The starting design was a 76-residue, three-helix minibinder that sat against helices and loops of a bacterial MOSC domain-containing protein. Every structure and outcome here was computed, and none was measured.

Target sequence: MREVDEARATVGRGLEGDRWRGRANGKRQVSLIQAEHLPVIARLLGREAVPPALVRRNLVVGGVNLEALRRLRFRIGEVVLEGSGACAPCAKMDDALGPGGFIAMMGMGGIVARVLEGGRLRVGDPIEALGWPD

Starting binder: DNTGVSEEDLLYMAKNAGKGMSYEEKYREVEEQRAAAVEFYNSLDPSSPEYAEEARILRRVIRLFERMLAAVAMFI

Modelled complex:
Amino acid sequence: MREVDEARATVGRGLEGDRWRGRANGKRQVSLIQAEHLPVIARLLGREAVPPALVRRNLVVGGVNLEALRRLRFRIGEVVLEGSGACAPCAKMDDALGPGGFIAMMGMGGIVARVLEGGRLRVGDPIEALGWPD
Amino acid sequence: DNTGVSEEDLLYMAKNAGKGMSYEEKYREVEEQRAAAVEFYNSLDPSSPEYAEEARILRRVIRLFERMLAAVAMFI
């Protein structure tokens, strides 16, 4: 599991230092996974844990139904994000997790989002739904 | 649908899951994971404070695997 206390997001780009960044102004600027899904994925694969870095997710969020945010604007810390849809697993999940990894991730892969307002976010920052995109 | 996965995404996943697997192999893998999810669900402690959320997640996952079995079967 990757441990970070804080990160900085840049409008149109995503998180600074993220080696999995997509295109500028793309839909996949930040990837988020629901913390409660990780133990389920691990159990299905017979693993003790699935660290978010193993499945290439930037942020782990808990205590929120992340699927509900997939089309909404929301705030974490200073950062405003807009959900761009589900973060579908890709063929590389089997490389990372072994056979069956793609299948185990189905419906639990989290969401992708665009950065609308940049800034800092920290471990423990609350998530506030802001509403539908304009 | 209440699993949060569209029919289009489900078909995409059925076609692209399991690099190098035949559709029969994909079906078997999904069936194994559905069985594991059912076993996990049956192992939950109803008095646990986490029970409601864990049960909700697992019911959704099991239903999704059932949809995936049907989708994969279309290609066999």
């Amino acid at each position: 599991m990757r441990e970070v206390d804080e990160a900085r997001a840049t409008v149109g780009r995503g998180l600074e230092g993220d080696r999995w960044r997509g295109r500028a102004n793309g839909k996949r600027q930040v990837s988020l996974i629901q913390a409660e899904h990780l133990p389920v994925i691990a159990r299905l694969l017979g693993r003790e844990a699935v660290p978010p870095a193993l499945v290439r997710r930037n942020l782990v969020v808990g205590g929120v139904n992340l699927e509900a945010l997939r089309r909404l604007r929301f705030r974490i810390g200073e950062v405003v994000l807009e959900g761009s849809g589900a973060c579908a697993p890709c063929a590389k999940m089997d490389d990372a997790l072994g056979p069956g990894g793609f299948i185990a991730m189905m419906g639990m892969g989290g969401i992708v989002a665009r950065v609308l307002e940049g800034g800092r976010l920290r471990v423990g920052d609350p998530i506030e739904a802001l509403g539908w995109p304009d | 649908d209440n699993t949060g996965v569209s029919e289009e995404d489900l078909l995409y996943m059925a076609k692209n899951a399991g690099k190098g697997m035949s559709y029969e192999e994909k079906y078997r893998e999904v069936e194994e994971q559905r069985a594991a999810a059912v076993e996990f669900y049956n192992s939950l402690d109803p008095s646990s404070p986490e029970y409601a959320e864990e049960a909700r997640i697992l019911r959704r996952v099991i239903r999704l695997f059932e949809r995936m079995l049907a989708a994969v079967a279309m290609f066999i």

Binder residues M13, A17, V30, L64, F65 and M68 gathered around a hydrophobic patch formed by target F102, I103 and M106. Alongside, binder F40, I57 and L58 met the target helix bearing V40. Binder Q33 and R60 hydrogen-bonded to the target backbone, while binder G18 and K19 made backbone hydrogen bonds to target D94.

## Mutant 1: F65G

Binder F65, on helix 3, lay against target L44, I103 and M106. The predicted effect of F65G was a large decrease in binding, so the starting design remained the running best. The mutant could not be placed reliably on the target. Removing the whole side chain probably left a hollow, and glycine may also have loosened the helix.

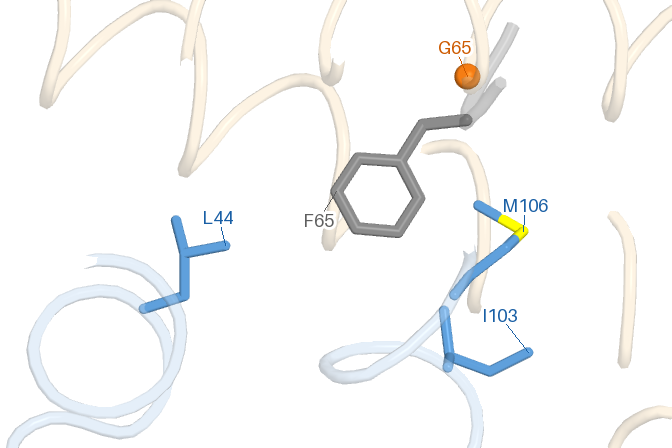
F65G beside target L44, I103 and M106, with the old side chain gray, the new residue orange and the target residues blue. Here and below, any dashes link polar atoms that lie close in one sampled model; the text goes by what most predictions agree on, which may be fewer bonds.

## Mutant 2: F40Q/F65W

Binder F40, on helix 2, rested on target V40 and R43, while F65 contacted target L44, I103 and M106. For this binder, F40Q/F65W was predicted to hinder binding severely, and it was dropped. No convincing complex emerged. Glutamine may have covered the valine poorly, or tryptophan may have been too wide; the pair could not separate these explanations.

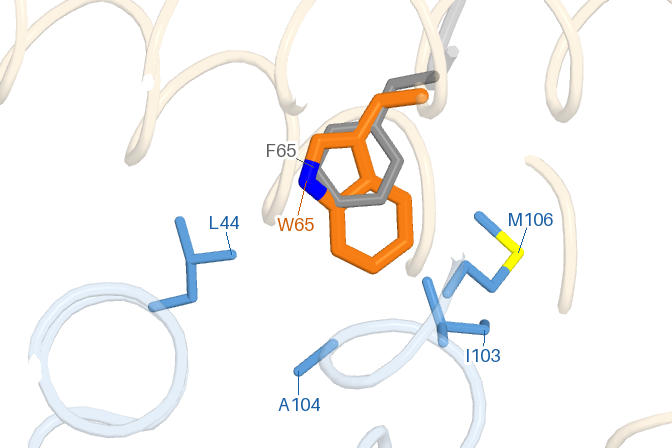
F65W laid onto the earlier pose, with target L44, I103, A104 and M106.

## Mutant 3: A17W/A37E

Binder loop residue A17 nestled against target F102 and I103, and A37, on helix 2, grazed target L44. Against the running best, the A17W/A37E mutant was modelled to bind far more weakly and was set aside. Its position was uncertain. Either a bulky indole in an alanine's space or a charge beside leucine could have been responsible.

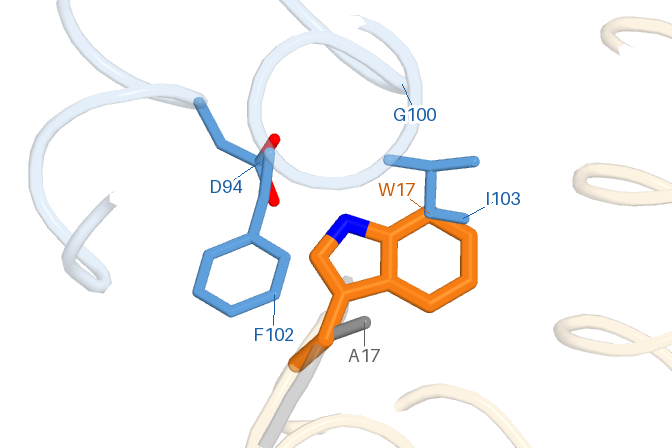
A17W laid onto the earlier pose, with target D94, G100, F102 and I103.

## Mutant 4: I57Y

Binder I57, on helix 3, fitted against target E36, H37 and V40. I57Y appeared strongly detrimental to predicted binding and was not kept. There was no dependable pose to inspect, but a long, rigid ring plausibly overfilled a site suited to a compact aliphatic side chain.

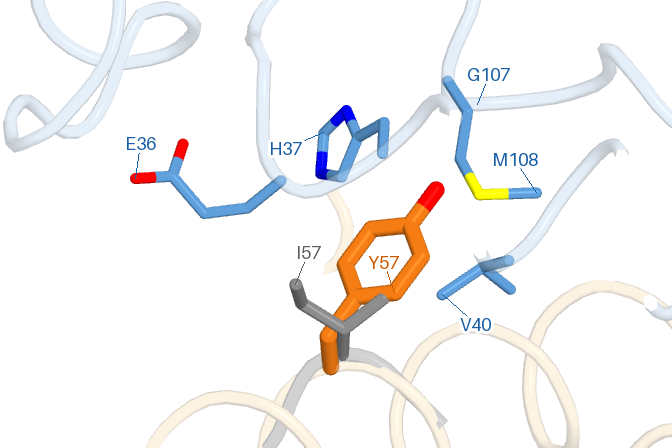
I57Y laid onto the earlier pose, with target E36, H37, V40, G107 and M108.

## Mutant 5: M13Y/F65Y

Binder M13, on helix 1, touched target F102 and M106, and F65 touched target L44, I103 and M106. For computed binding, M13Y/F65Y was essentially inconsequential, and the running best stood.

Binder Y13 kept methionine's partners and reached target P89. Y65 gave up target L44, stayed against I103 and M106, and hydrogen-bonded to the I103 backbone. Elsewhere, binder E53 met target E36, while binder K19 lost its bond to target D94. Gains and losses may have cancelled.

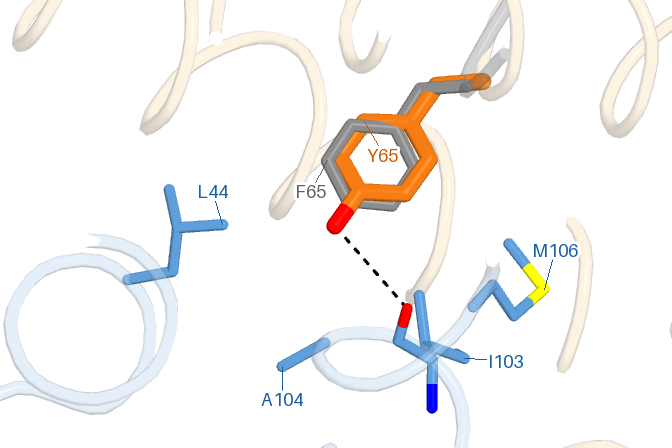
F65Y with target L44, I103, A104 and M106.

## Mutant 6: K19G

Binder loop residue K19 made a backbone hydrogen bond to target D94. Relative to the running best, K19G was predicted to favor complex formation, and it was carried forward. G19 only brushed D94, so direct contacts did not explain the gain. Glycine may have allowed the loop a less strained turn.

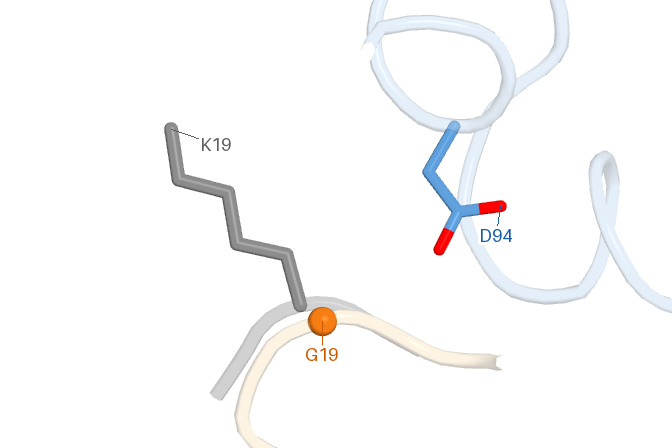
K19G with target D94.

## Mutant 7: I57Q/L58V

On helix 3 of the K19G binder, I57 lay against target E36, H37 and V40, and L58 just reached V40. Computed binding fell steeply with I57Q/L58V, and neither change was retained. The mutant found no well-defined seat. Glutamine put a polar amide into a partly hydrophobic contact, and valine is a poorer helix former than leucine; either could have mattered.

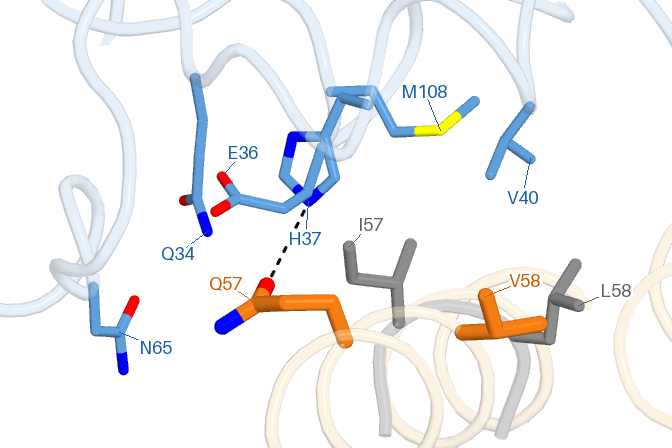
I57Q/L58V with target Q34, E36, H37, V40, N65 and M108.

## Mutant 8: F40W

Binder F40 covered target V40 and R43. In this binder, F40W was expected to hinder binding greatly, leaving the running best unchanged. No trustworthy arrangement was obtained. Since tryptophan is also aromatic and hydrophobic, the site probably depended on the size and shape of the phenyl ring.

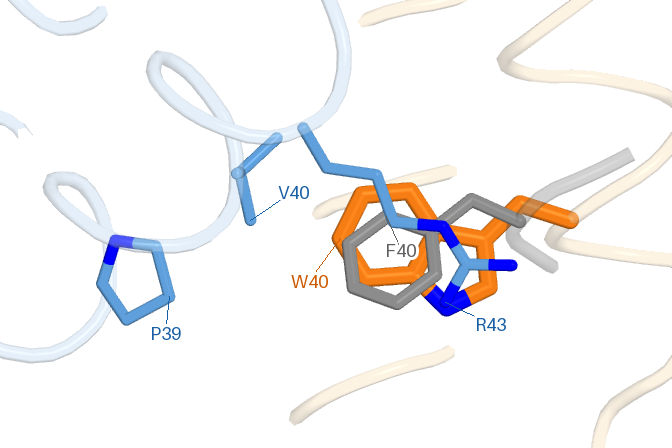
F40W with target P39, V40 and R43.

## Mutant 9: E53H

In the running best, binder E53 on helix 3 hydrogen-bonded to target Q34 and lay against target E36 despite their like charges. By comparison, the E53H mutant was predicted to bind much more weakly and was discarded. Its placement was unresolved. Histidine would have eased the repulsion, but perhaps could not reproduce the bond to Q34.

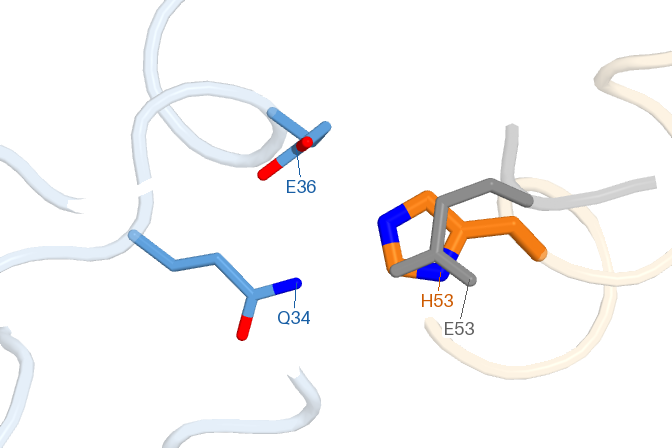
E53H with target Q34 and E36.

## Mutant 10: S43A

Binder S43, on helix 2, made glancing contact with target R43. S43A appeared detrimental to modelled binding and was not adopted. Alanine had no persistent target partner, although binder R56 now touched target N65. These contacts did not readily explain the loss; a small polar group may simply have suited this edge.

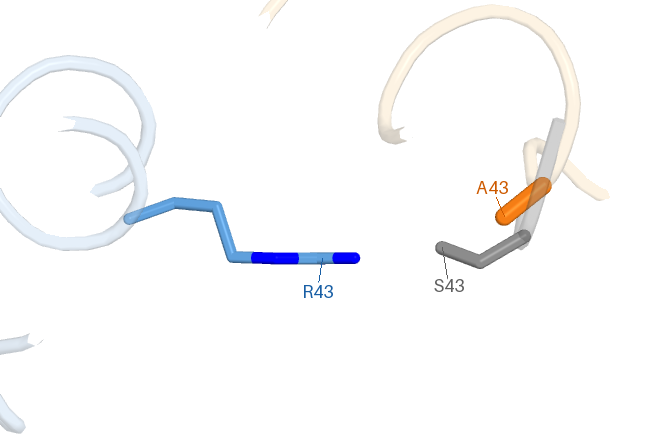
S43A with target R43.

## Mutant 11: E53R

Binder E53 still held its hydrogen bond to target Q34, close to the acidic target E36. For predicted binding, E53R was very harmful, so glutamate stayed. Arginine leaned on E36 but formed no salt bridge, and the Q34 bond was gone. Taken with the histidine mutant, this suggested that the hydrogen bond was worth more than relief from the like charge.

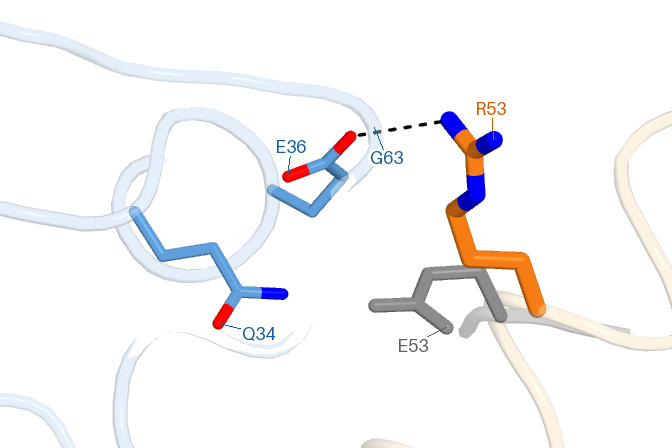
E53R with target Q34, E36 and G63.

## Mutant 12: F40W/S43W

Binder F40 sat on target V40 and R43, while S43, a helical turn along, skimmed the same arginine. Relative to the running best, F40W/S43W was computed to disfavor complex formation heavily, and it was rejected. No clear binding mode remained. F40W alone had fared similarly and could account for this, leaving the effect of S43W unknown.

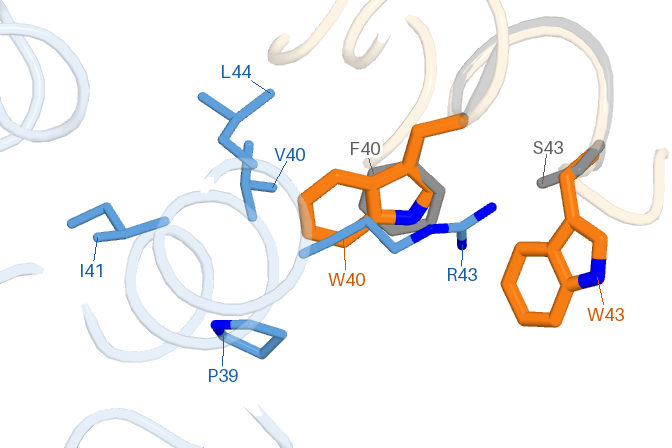
F40W/S43W laid onto the earlier pose, with target P39, V40, I41, R43 and L44.

## Mutant 13: E29V

Binder E29, on helix 2, lay against target G100 and I103. Predicted binding increased with E29V, which joined K19G in the running best.

Valine itself scarcely reached G100. Binder Q33, however, traded its contact with target I103 for target L44, binder A36 also met L44, and binder L58 settled onto target V40. Removing a carboxylate from a nonpolar surface may have let the helices seat better.

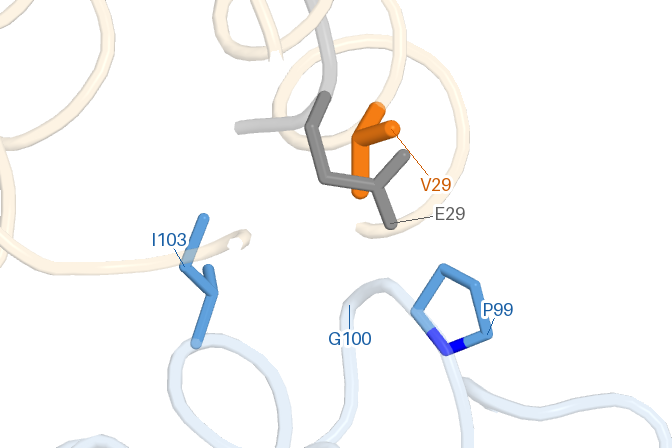
E29V with target P99, G100 and I103.

## Mutant 14: V5E/F65K

Binder loop residue V5 grazed target G107, and F65 lay against target L44, I103 and M106. For this binder, V5E/F65K was predicted to help binding, and both changes were carried forward.

E5 had no lasting target contact, whereas K65 hydrogen-bonded to the backbone of target I103. Binder Y12 gained contact with target F102, and binder M13 with target I103. Meanwhile, binder G18 lost its bond to target D94, and binder L64 eased away from target M106. Lysine's long chain can deliver an amine to a backbone carbonyl, which plausibly compensated for the missing ring, but neither change was tested alone.

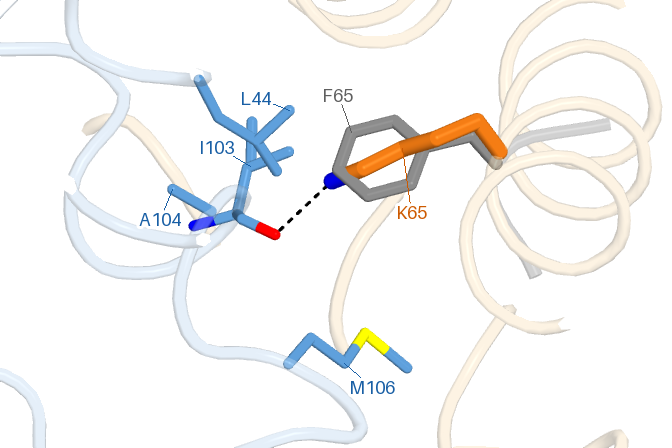
F65K with target L44, I103, A104 and M106.

## Mutant 15: G4I

G4, in the binder's N-terminal loop, lightly touched target M106 and G107. G4I appeared inconsequential for computed binding and was left behind. Isoleucine rested against target E67 and R70, and binder M21 reached target P99. Nonpolar contact with charged, probably exposed side chains may have offered little.

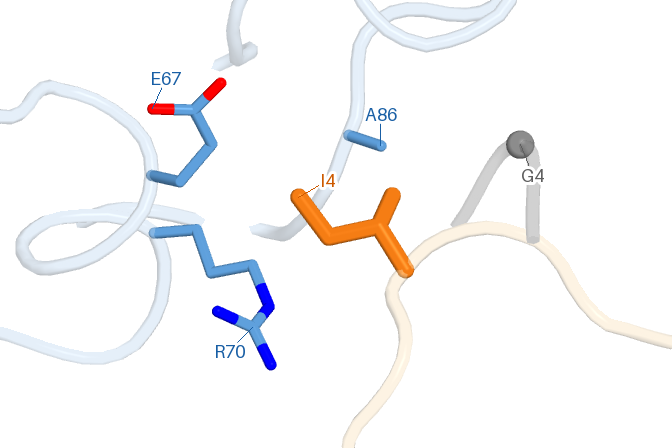
G4I with target E67, R70 and A86, the old binder laid onto the new pose.

## Mutant 16: L10I/L64P

Binder L10, on helix 1, pressed against target M106, while L64, on helix 3, only skirted target M106 and G107. Relative to the running best, L10I/L64P was predicted to disfavor complex formation and was not taken up.

I10 made no steady target contact, and P64 remained marginal at M106. Binder Y12 left target F102, and binder R60 lost its bond to the target G107 backbone. New contacts from binder E53, I57 and M68 to target E36, V40 and I103, respectively, did not compensate. Proline may have distorted helix 3, though lost packing at position 10 could also have contributed.

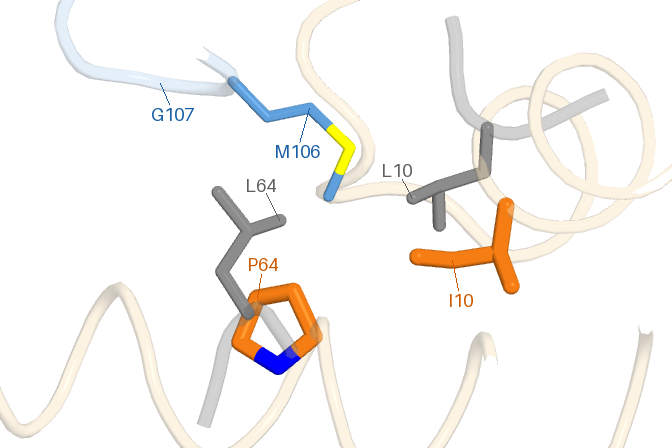
L10I/L64P with target M106 and G107.

## The overall best

The best design carried V5E/K19G/E29V/F65K. It was predicted to bind far better than the start, with a confidently modelled interface that also included a salt bridge from binder D1 to target R70.

Final binder: DNTGESEEDLLYMAKNAGGGMSYEEKYRVVEEQRAAAVEFYNSLDPSSPEYAEEARILRRVIRLKERMLAAVAMFI

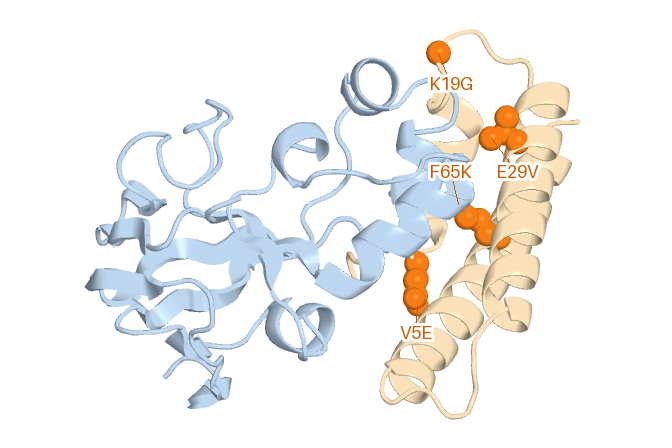
The whole final complex, with the target pale blue, the binder pale orange and the side chains that differ from the start as orange spheres.

## What the target wanted

The predictions favored hydrophobic cover for target F102, I103 and M106, supplied by binder L10, Y12, M13, a small A17, V30 and M68, with binder V61 on target M108. Along the target helix around V40, they favored phenylalanine at binder position 40 and isoleucine at 57. The preferred polar contacts ran from binder E53 to target Q34, and from binder Q33, R60 and K65 to the target backbone at G100, G107 and I103, respectively. Binder position 65 seemed to need a side chain with reach, though not necessarily a ring. Glycine suited binder position 19, valine 29 and serine 43.

The predictions argued against larger rings at binder positions 40 and 57, glycine at 65, and histidine or arginine at 53, despite the nearby target acid. Less certainly, because these changes came in pairs, they also argued against bulk at 17, charge at 37, glutamine at 40 or 57, and proline within helix 3.